The starting design was a nanobody modeled against a nucleoside hydrolase. All structures and outcomes described here are computed predictions, untested by experiment.

Target: MTDYPERWSQVEVTFIDGSIETYQLKVGSSFGRHLAKQAGEDNVLTLLCGPKVHSFPLASVRSWTLSEIEGKPE

Starting design: QVQLQESGGGLVQAGGSLRLSCAASGNGFGNYTLGWYRQAPGKERELVASIAYLDFTEYADSVKGRFTISRDNAKNTVYLQMNSLKPEDTAVYYCAAFLMRKVGDDDDDDDDYEYWGQGTQVTVSS

In silico complex, binder last:
Amino acid sequence: MTDYPERWSQVEVTFIDGSIETYQLKVGSSFGRHLAKQAGEDNVLTLLCGPKVHSFPLASVRSWTLSEIEGKPE
Amino acid sequence: QVQLQESGGGLVQAGGSLRLSCAASGNGFGNYTLGWYRQAPGKERELVASIAYLDFTEYADSVKGRFTISRDNAKNTVYLQMNSLKPEDTAVYYCAAFLMRKVGDDDDDDDDYEYWGQGTQVTVSS
């Protein structure tokens, strides 16, 4: 039995050059609205990946999606 | 390399309040999704509340309106304010920290992105 409240989401970032990067984080899918708000205010999509900060100027990003995934990623 | 230590548990009468604290060691505290989980005897551990970066919070339905998660990045500490406590809230409460990871990195080790405290007992008497 999976822990349904333990939600993981995936962020897929597609860059203007066509490359794609994918990240996974421990949140439900409604976090996407918070991320969109931050990115719009800062003009940078910022992803905090452990001790690292990934910052992508929005001009370099064609699109990004955040979607919930089943269970804990492996 | 994150160590988590809970405190603030104890015995309280129904209707009362407690504030749990979880002190974290290590760099990048503000980057983690931090959570409080609880486990009552004979039951599975369940998520109570979590706080991600950008102060995004999530709560179990059973605690919404009564519990509040917060954090102080300067002190590397996450808190759980528990109000209007019920006997059903009796459990060991665990602090946990979860990192975002990039898919495709060849450093996929469970110890690299998930950390747990040892737990603190909360007992609510009727």

Numbering runs sequentially along each chain, without an antibody scheme. The binder's CDR2 lay against the target helix bearing F31 and H34, while CDR3 paired with the target strand at T22 and Q24. CDR1 reached target L48 and G50, and the framework met the target's N-terminal region.

## Y53H

In CDR2, Y53 rested against target F31 and L48 and hydrogen-bonded to the T46 backbone. The modeled complex suggested that Y53H left binding about unchanged, so the starting sequence remained the working design. Histidine kept those contacts and also touched target L47, suggesting that a smaller polar ring could do similar work.

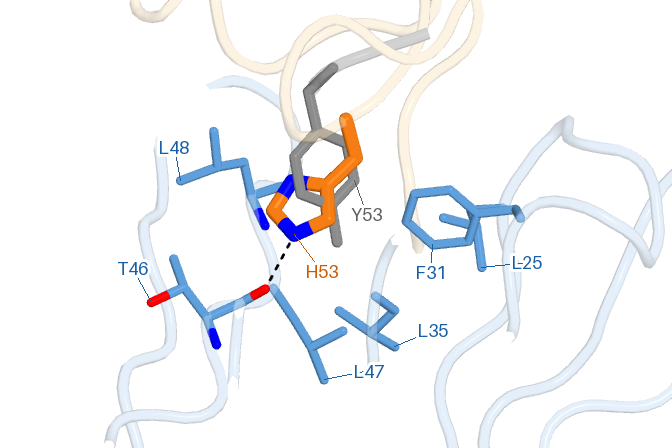
Y53H near target F31, T46 and L48, with the old side chain gray, the new one orange and target residues blue. Each close-up shows one of several predicted models, with close polar atoms joined by dashes; the discussion ignores those that don't recur across predictions.

## D55G

D55, also in CDR2, had no lasting target contact. For the D55G variant, the result was a gain in predicted binding, and it became the working design. Glycine made no steady contact either, but binder L47 and E58 now engaged target Y4. Removing the charge or freeing the backbone may have let the binder settle differently.

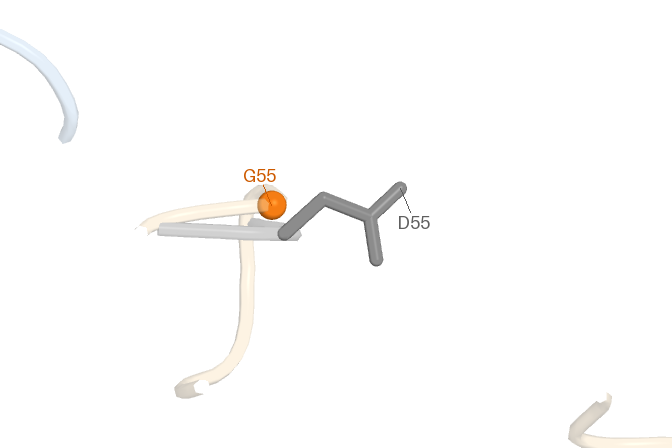
D55G, with no target residue close enough to draw.

## N31F

N31 in CDR1 touched target L48 and hydrogen-bonded to the G50 backbone. In the model, N31F rendered the binder less sticky than the working design. Phenylalanine spread over target L48, G50, P51 and V53, but the wider contact apparently did not repay the lost hydrogen bond.

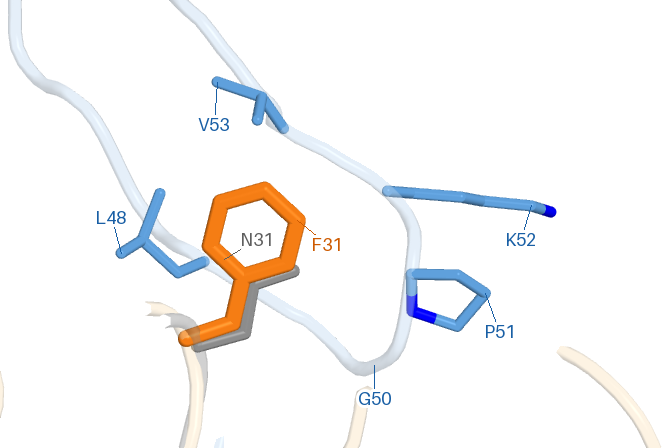
N31F beside target L48, G50, P51 and V53.

## G28L

G28 in CDR1 had no steady partner on the target. Introduced into the working design, G28L severely compromised predicted affinity. Leucine found no partner, and binder N31 and Y53 lost their hydrogen bonds to the target backbone. The loop may have shifted unfavorably, despite new contacts from binder F29 and T33.

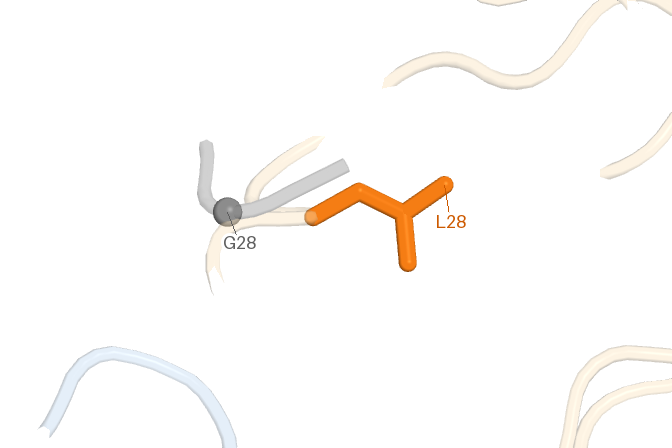
G28L, with no target residue within drawing range.

## T33P, Y53V and Y59N

Binder T33 lay against target K26, Y53 occupied its site by target F31, T46 and L48, and Y59 grazed target Y4. Together, T33P, Y53V and Y59N lowered predicted affinity sharply. No reliable pose emerged, so neither a particular contact nor a single edit could be blamed.

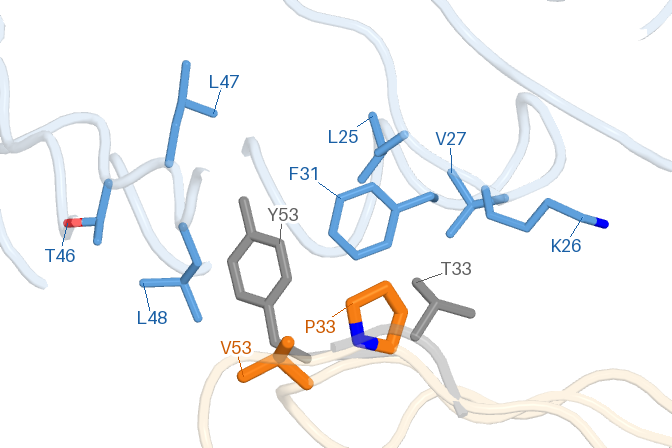
Y53V and T33P laid onto the earlier design's pose, near target K26, F31 and L48.

## Y32F

Y32 in CDR1 made no persistent target contact. Relative to the working design, Y32F made the modeled interaction weaker. Phenylalanine also stayed clear of the target, while binder L47 and E58 lost contacts with target Y4. The hydroxyl may have supported the binder's own conformation, though the contacts did not establish this.

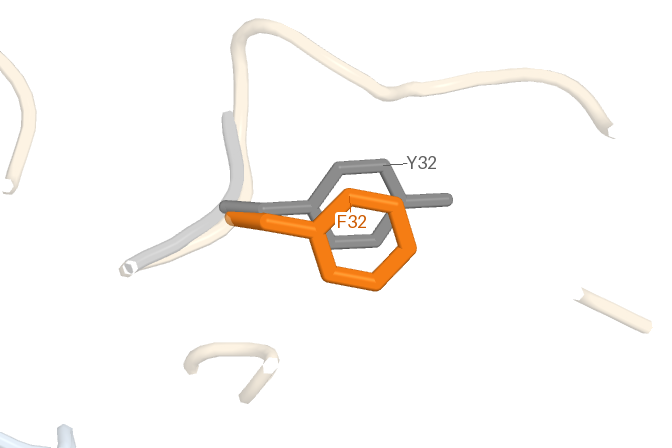
Y32F, with no target residue near enough to show.

## Y53G

Y53G removed the binder ring that met target F31 and L48, along with the hydroxyl it carried. The model suggested that this loosened binding. Glycine only brushed the site, the bond to target T46 disappeared, and binder L54 slipped off target F31 and L35. Since histidine had been tolerated, the site probably needed some bulk and a hydrogen-bonding group.

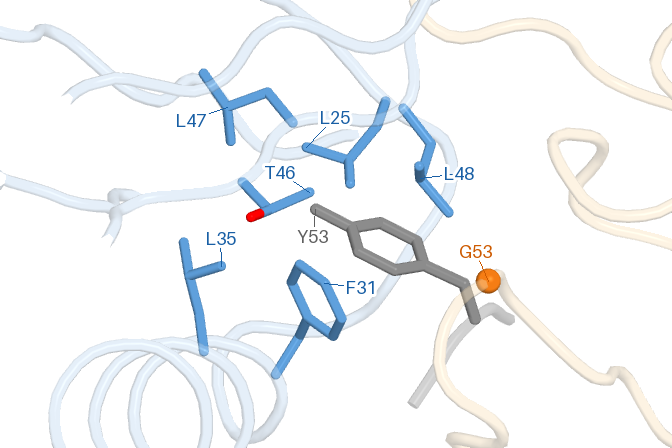
Y53G among target F31, L35, T46 and L48.

## L54G, G55D and L99W

Binder L54 nestled against target F31, H34, L35 and Q38, G55 had no steady contact, and L99 touched target G50. Combining L54G, G55D and L99W brought a loss in predicted binding. Tryptophan added target P51 and aspartate grazed H34, but glycine offered only a backbone hydrogen bond to H34. Lost helix packing and reversal of D55G could both have contributed.

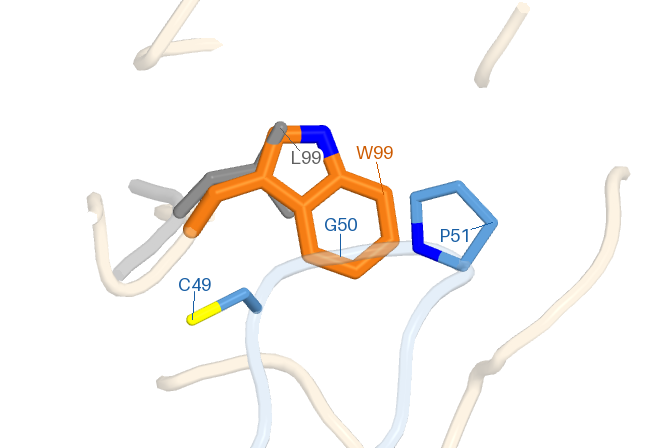
L99W beside target C49, G50 and P51.

## V103S

V103 in CDR3 paired backbone to backbone with target T22 and lay against T22 and Q24. V103S rendered the binder far less sticky in the model, and no dependable pose was found. Valine's branched, nonpolar side chain favors strand geometry, so serine may have weakened both the pairing and the packing across it.

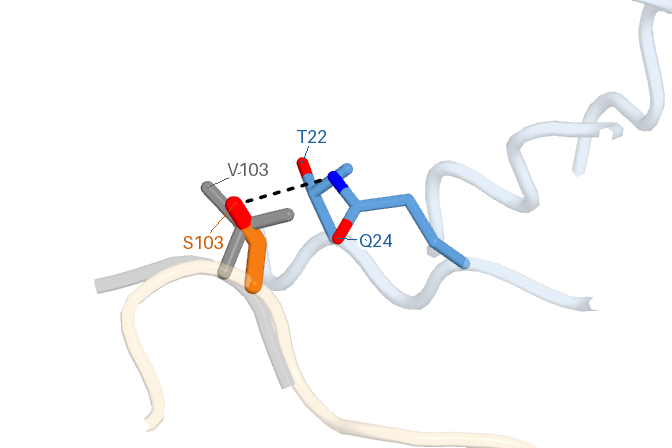
V103S beside target T22 and Q24.

## F56T

F56 in CDR2 covered target V27, S30, F31 and H34. Once introduced, F56T compromised the computed affinity. Threonine retained only H34 and was probably too small and polar to replace the aromatic face against this helix. Contacts with target Y4 were also lost.

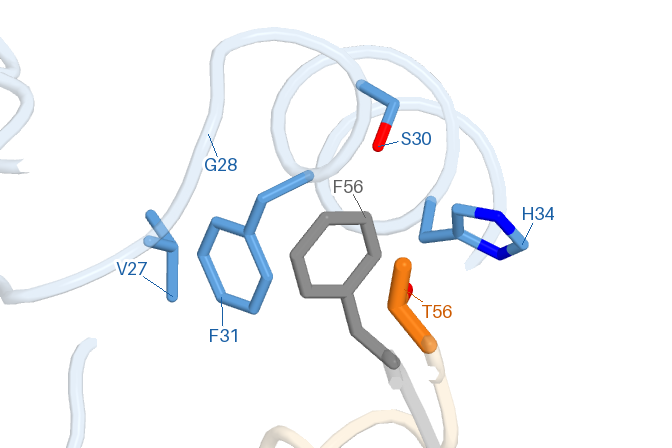
F56T near target V27, S30, F31 and H34.

## L54V, E58L and V103Q

Binder L54 sat on the target helix and V103 on the strand, while E58 formed a salt bridge with target R7 and hydrogen bonds with Y4 and the G28 backbone. L54V, E58L and V103Q together greatly lowered predicted affinity. The binder could not be placed reliably. Leucine cannot reproduce glutamate's polar bonds, but any of the edits might have contributed.

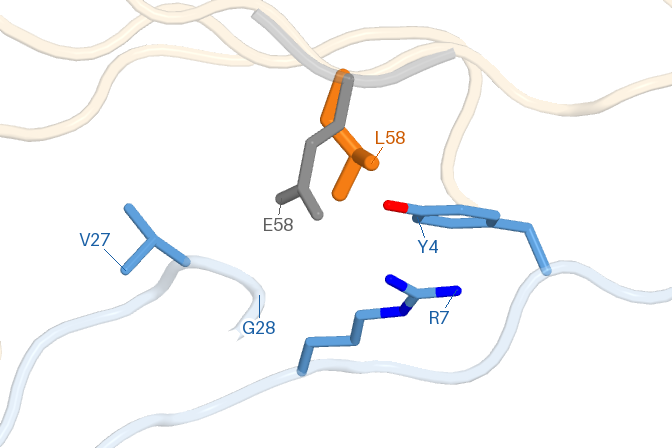
E58L laid onto the earlier design's pose, near target Y4, R7 and G28.

## T33Y, Y53L and E58Y

Binder T33 met target K26, Y53 met F31, T46 and L48, and E58 met Y4, R7 and G28. Relative to the working design, T33Y, Y53L and E58Y made the predicted interaction weaker. The pose shifted: Y33 took up target F31 and L48, L53 kept only L48, and Y58 moved to H34. The new arrangement apparently did not compensate for the lost polar contacts.

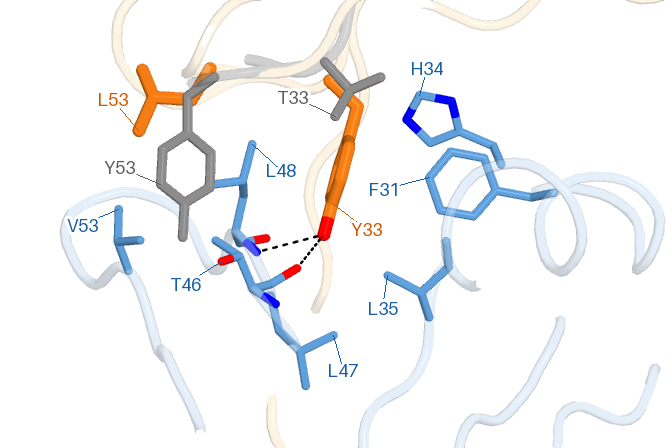
T33Y and Y53L near target F31 and L48, with the old binder laid onto the new pose.

## G28L, G30S and D108L

Binder G28 and D108 lacked steady contacts, and G30 skimmed target L48. The modeled complex suggested that G28L, G30S and D108L together tightened binding, and all three entered the working design. L28 now rested on target P51, S30 still skimmed L48, and L108 had no steady partner. Because G28L alone had been very harmful, its effect seemed to depend on its companions, perhaps through serine reshaping CDR1.

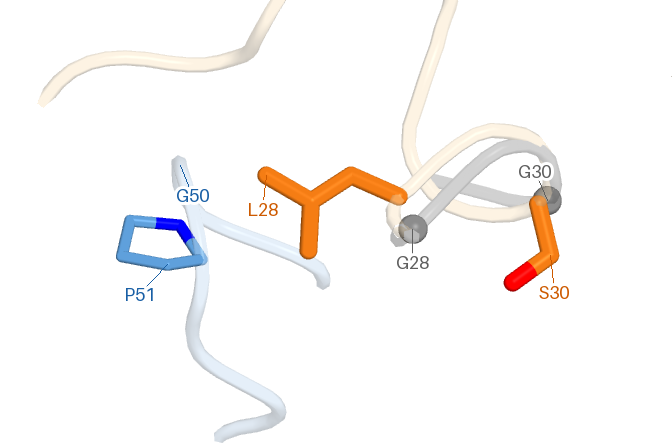
G28L and G30S near target G50 and P51.

## D109E

D109 in CDR3 had no sustained target contact. The D109E variant showed a gain in predicted binding and became the working design. Glutamate also stayed off the target, but binder D107 now met target P51 and K52, and binder N31 hydrogen-bonded to the K52 backbone. With charge unchanged, the longer side chain may have acted by repositioning the loop.

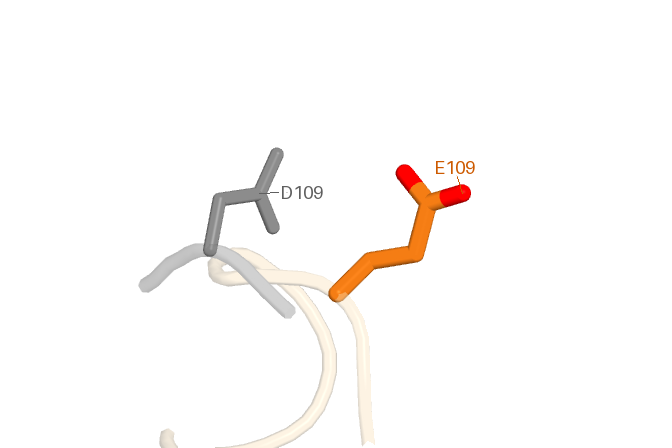
D109E, with the old binder laid onto the new pose and no target residue close enough to draw.

## G55R, F56W and M100L

Binder G55 grazed target H34, F56 covered the helix, and M100 sat among target Y23, L25, L47, L48 and C49, with a backbone hydrogen bond to G50. In the model, G55R, F56W and M100L left the binder far less sticky. Arginine still only grazed H34, tryptophan hydrogen-bonded to target S30, and leucine kept methionine's neighbors but lost the G50 bond. Binder N31 also lost its bond to target K52. Altered fit was a plausible cause, though no edit was isolated.

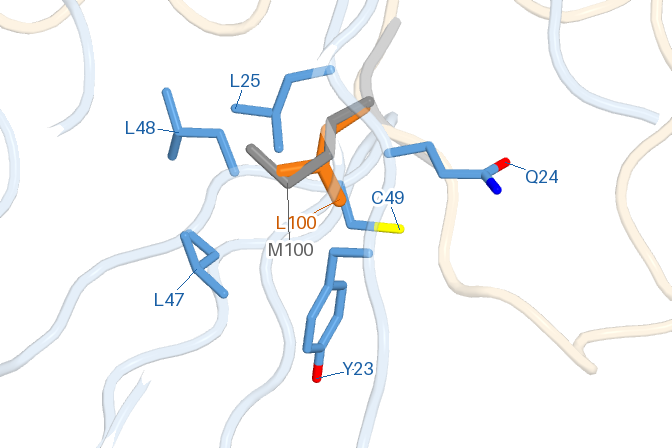
M100L among target Y23, L25, L47, L48 and C49.

## M100A

M100A shortened the binder side chain that filled the hydrophobic site around target Y23, L25 and L47. Predicted affinity was badly compromised. Alanine kept the backbone bond to target G50 but packed only against L25, and binder N31 and Y37 each lost a hydrogen bond. The loss probably came from leaving the site largely empty.

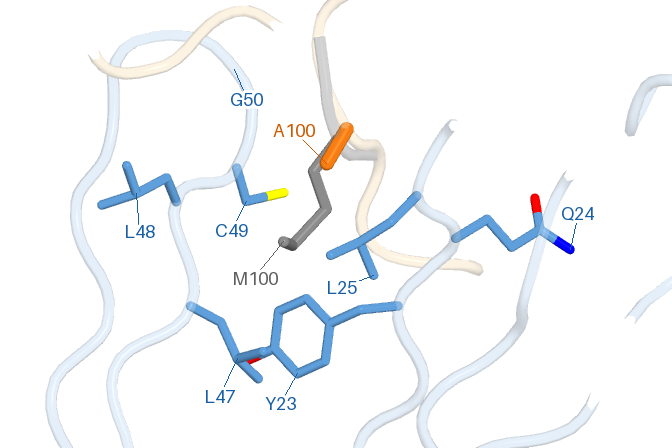
M100A near target Y23, L25, L47 and G50.

## L28V

Binder L28 leaned on target P51. L28V lowered predicted affinity steeply relative to the working design. Valine still touched P51, but binder D107 lost target P51 and K52, and N31 lost its bond to K52. The shorter, beta-branched side chain may have disturbed how CDR1 and CDR3 shared this turn.

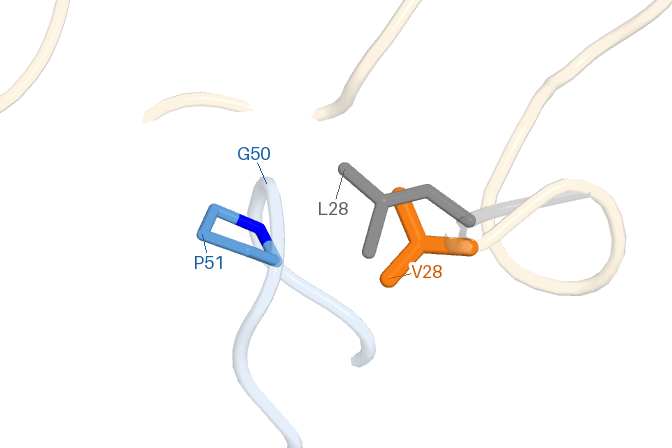
L28V beside target G50 and P51.

## The resulting design

The best design carried G28L, G30S, D55G, D108L and D109E, and was predicted to bind far better than the start. In its model, binder L28, D107 and L108 gathered around target P51, and D107 formed a salt bridge with target K52.

Final design: QVQLQESGGGLVQAGGSLRLSCAASGNLFSNYTLGWYRQAPGKERELVASIAYLGFTEYADSVKGRFTISRDNAKNTVYLQMNSLKPEDTAVYYCAAFLMRKVGDDDLEDDDYEYWGQGTQVTVSS

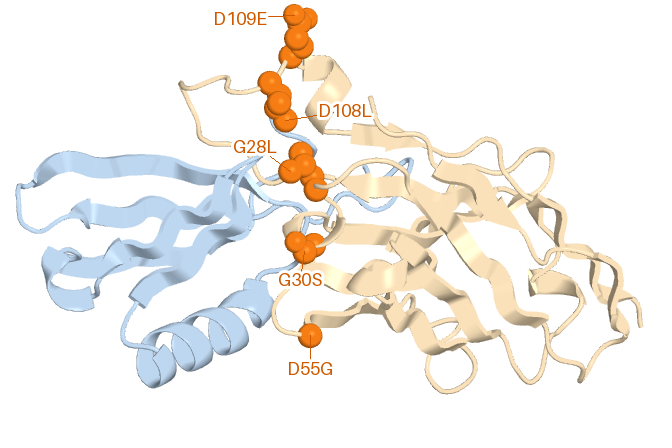
The whole final complex, with the target pale blue, the binder pale orange and side chains that differ from the start as orange spheres.

## What the target favored

The predictions favored hydrophobic packing framed by hydrogen bonds to the target backbone. In the binder's CDR3, that meant a long nonpolar side chain at M100 and a strand-forming one at V103. In CDR2, it meant bulky L54 and F56 against the helix, a hydrogen-bonding ring at 53 and glycine at 55. Polar N31 was preferred to an aromatic, and E58 supplied a salt bridge, although it was never edited alone.

The models disfavored shrinking the hydrophobic anchors to small side chains or trading hydrogen bonds for bulk. They were also sensitive to positions off the interface, preferring tyrosine at 32 and glutamate at 109. Leucine at 28 was favored only alongside S30 and L108, and valine was no substitute for it.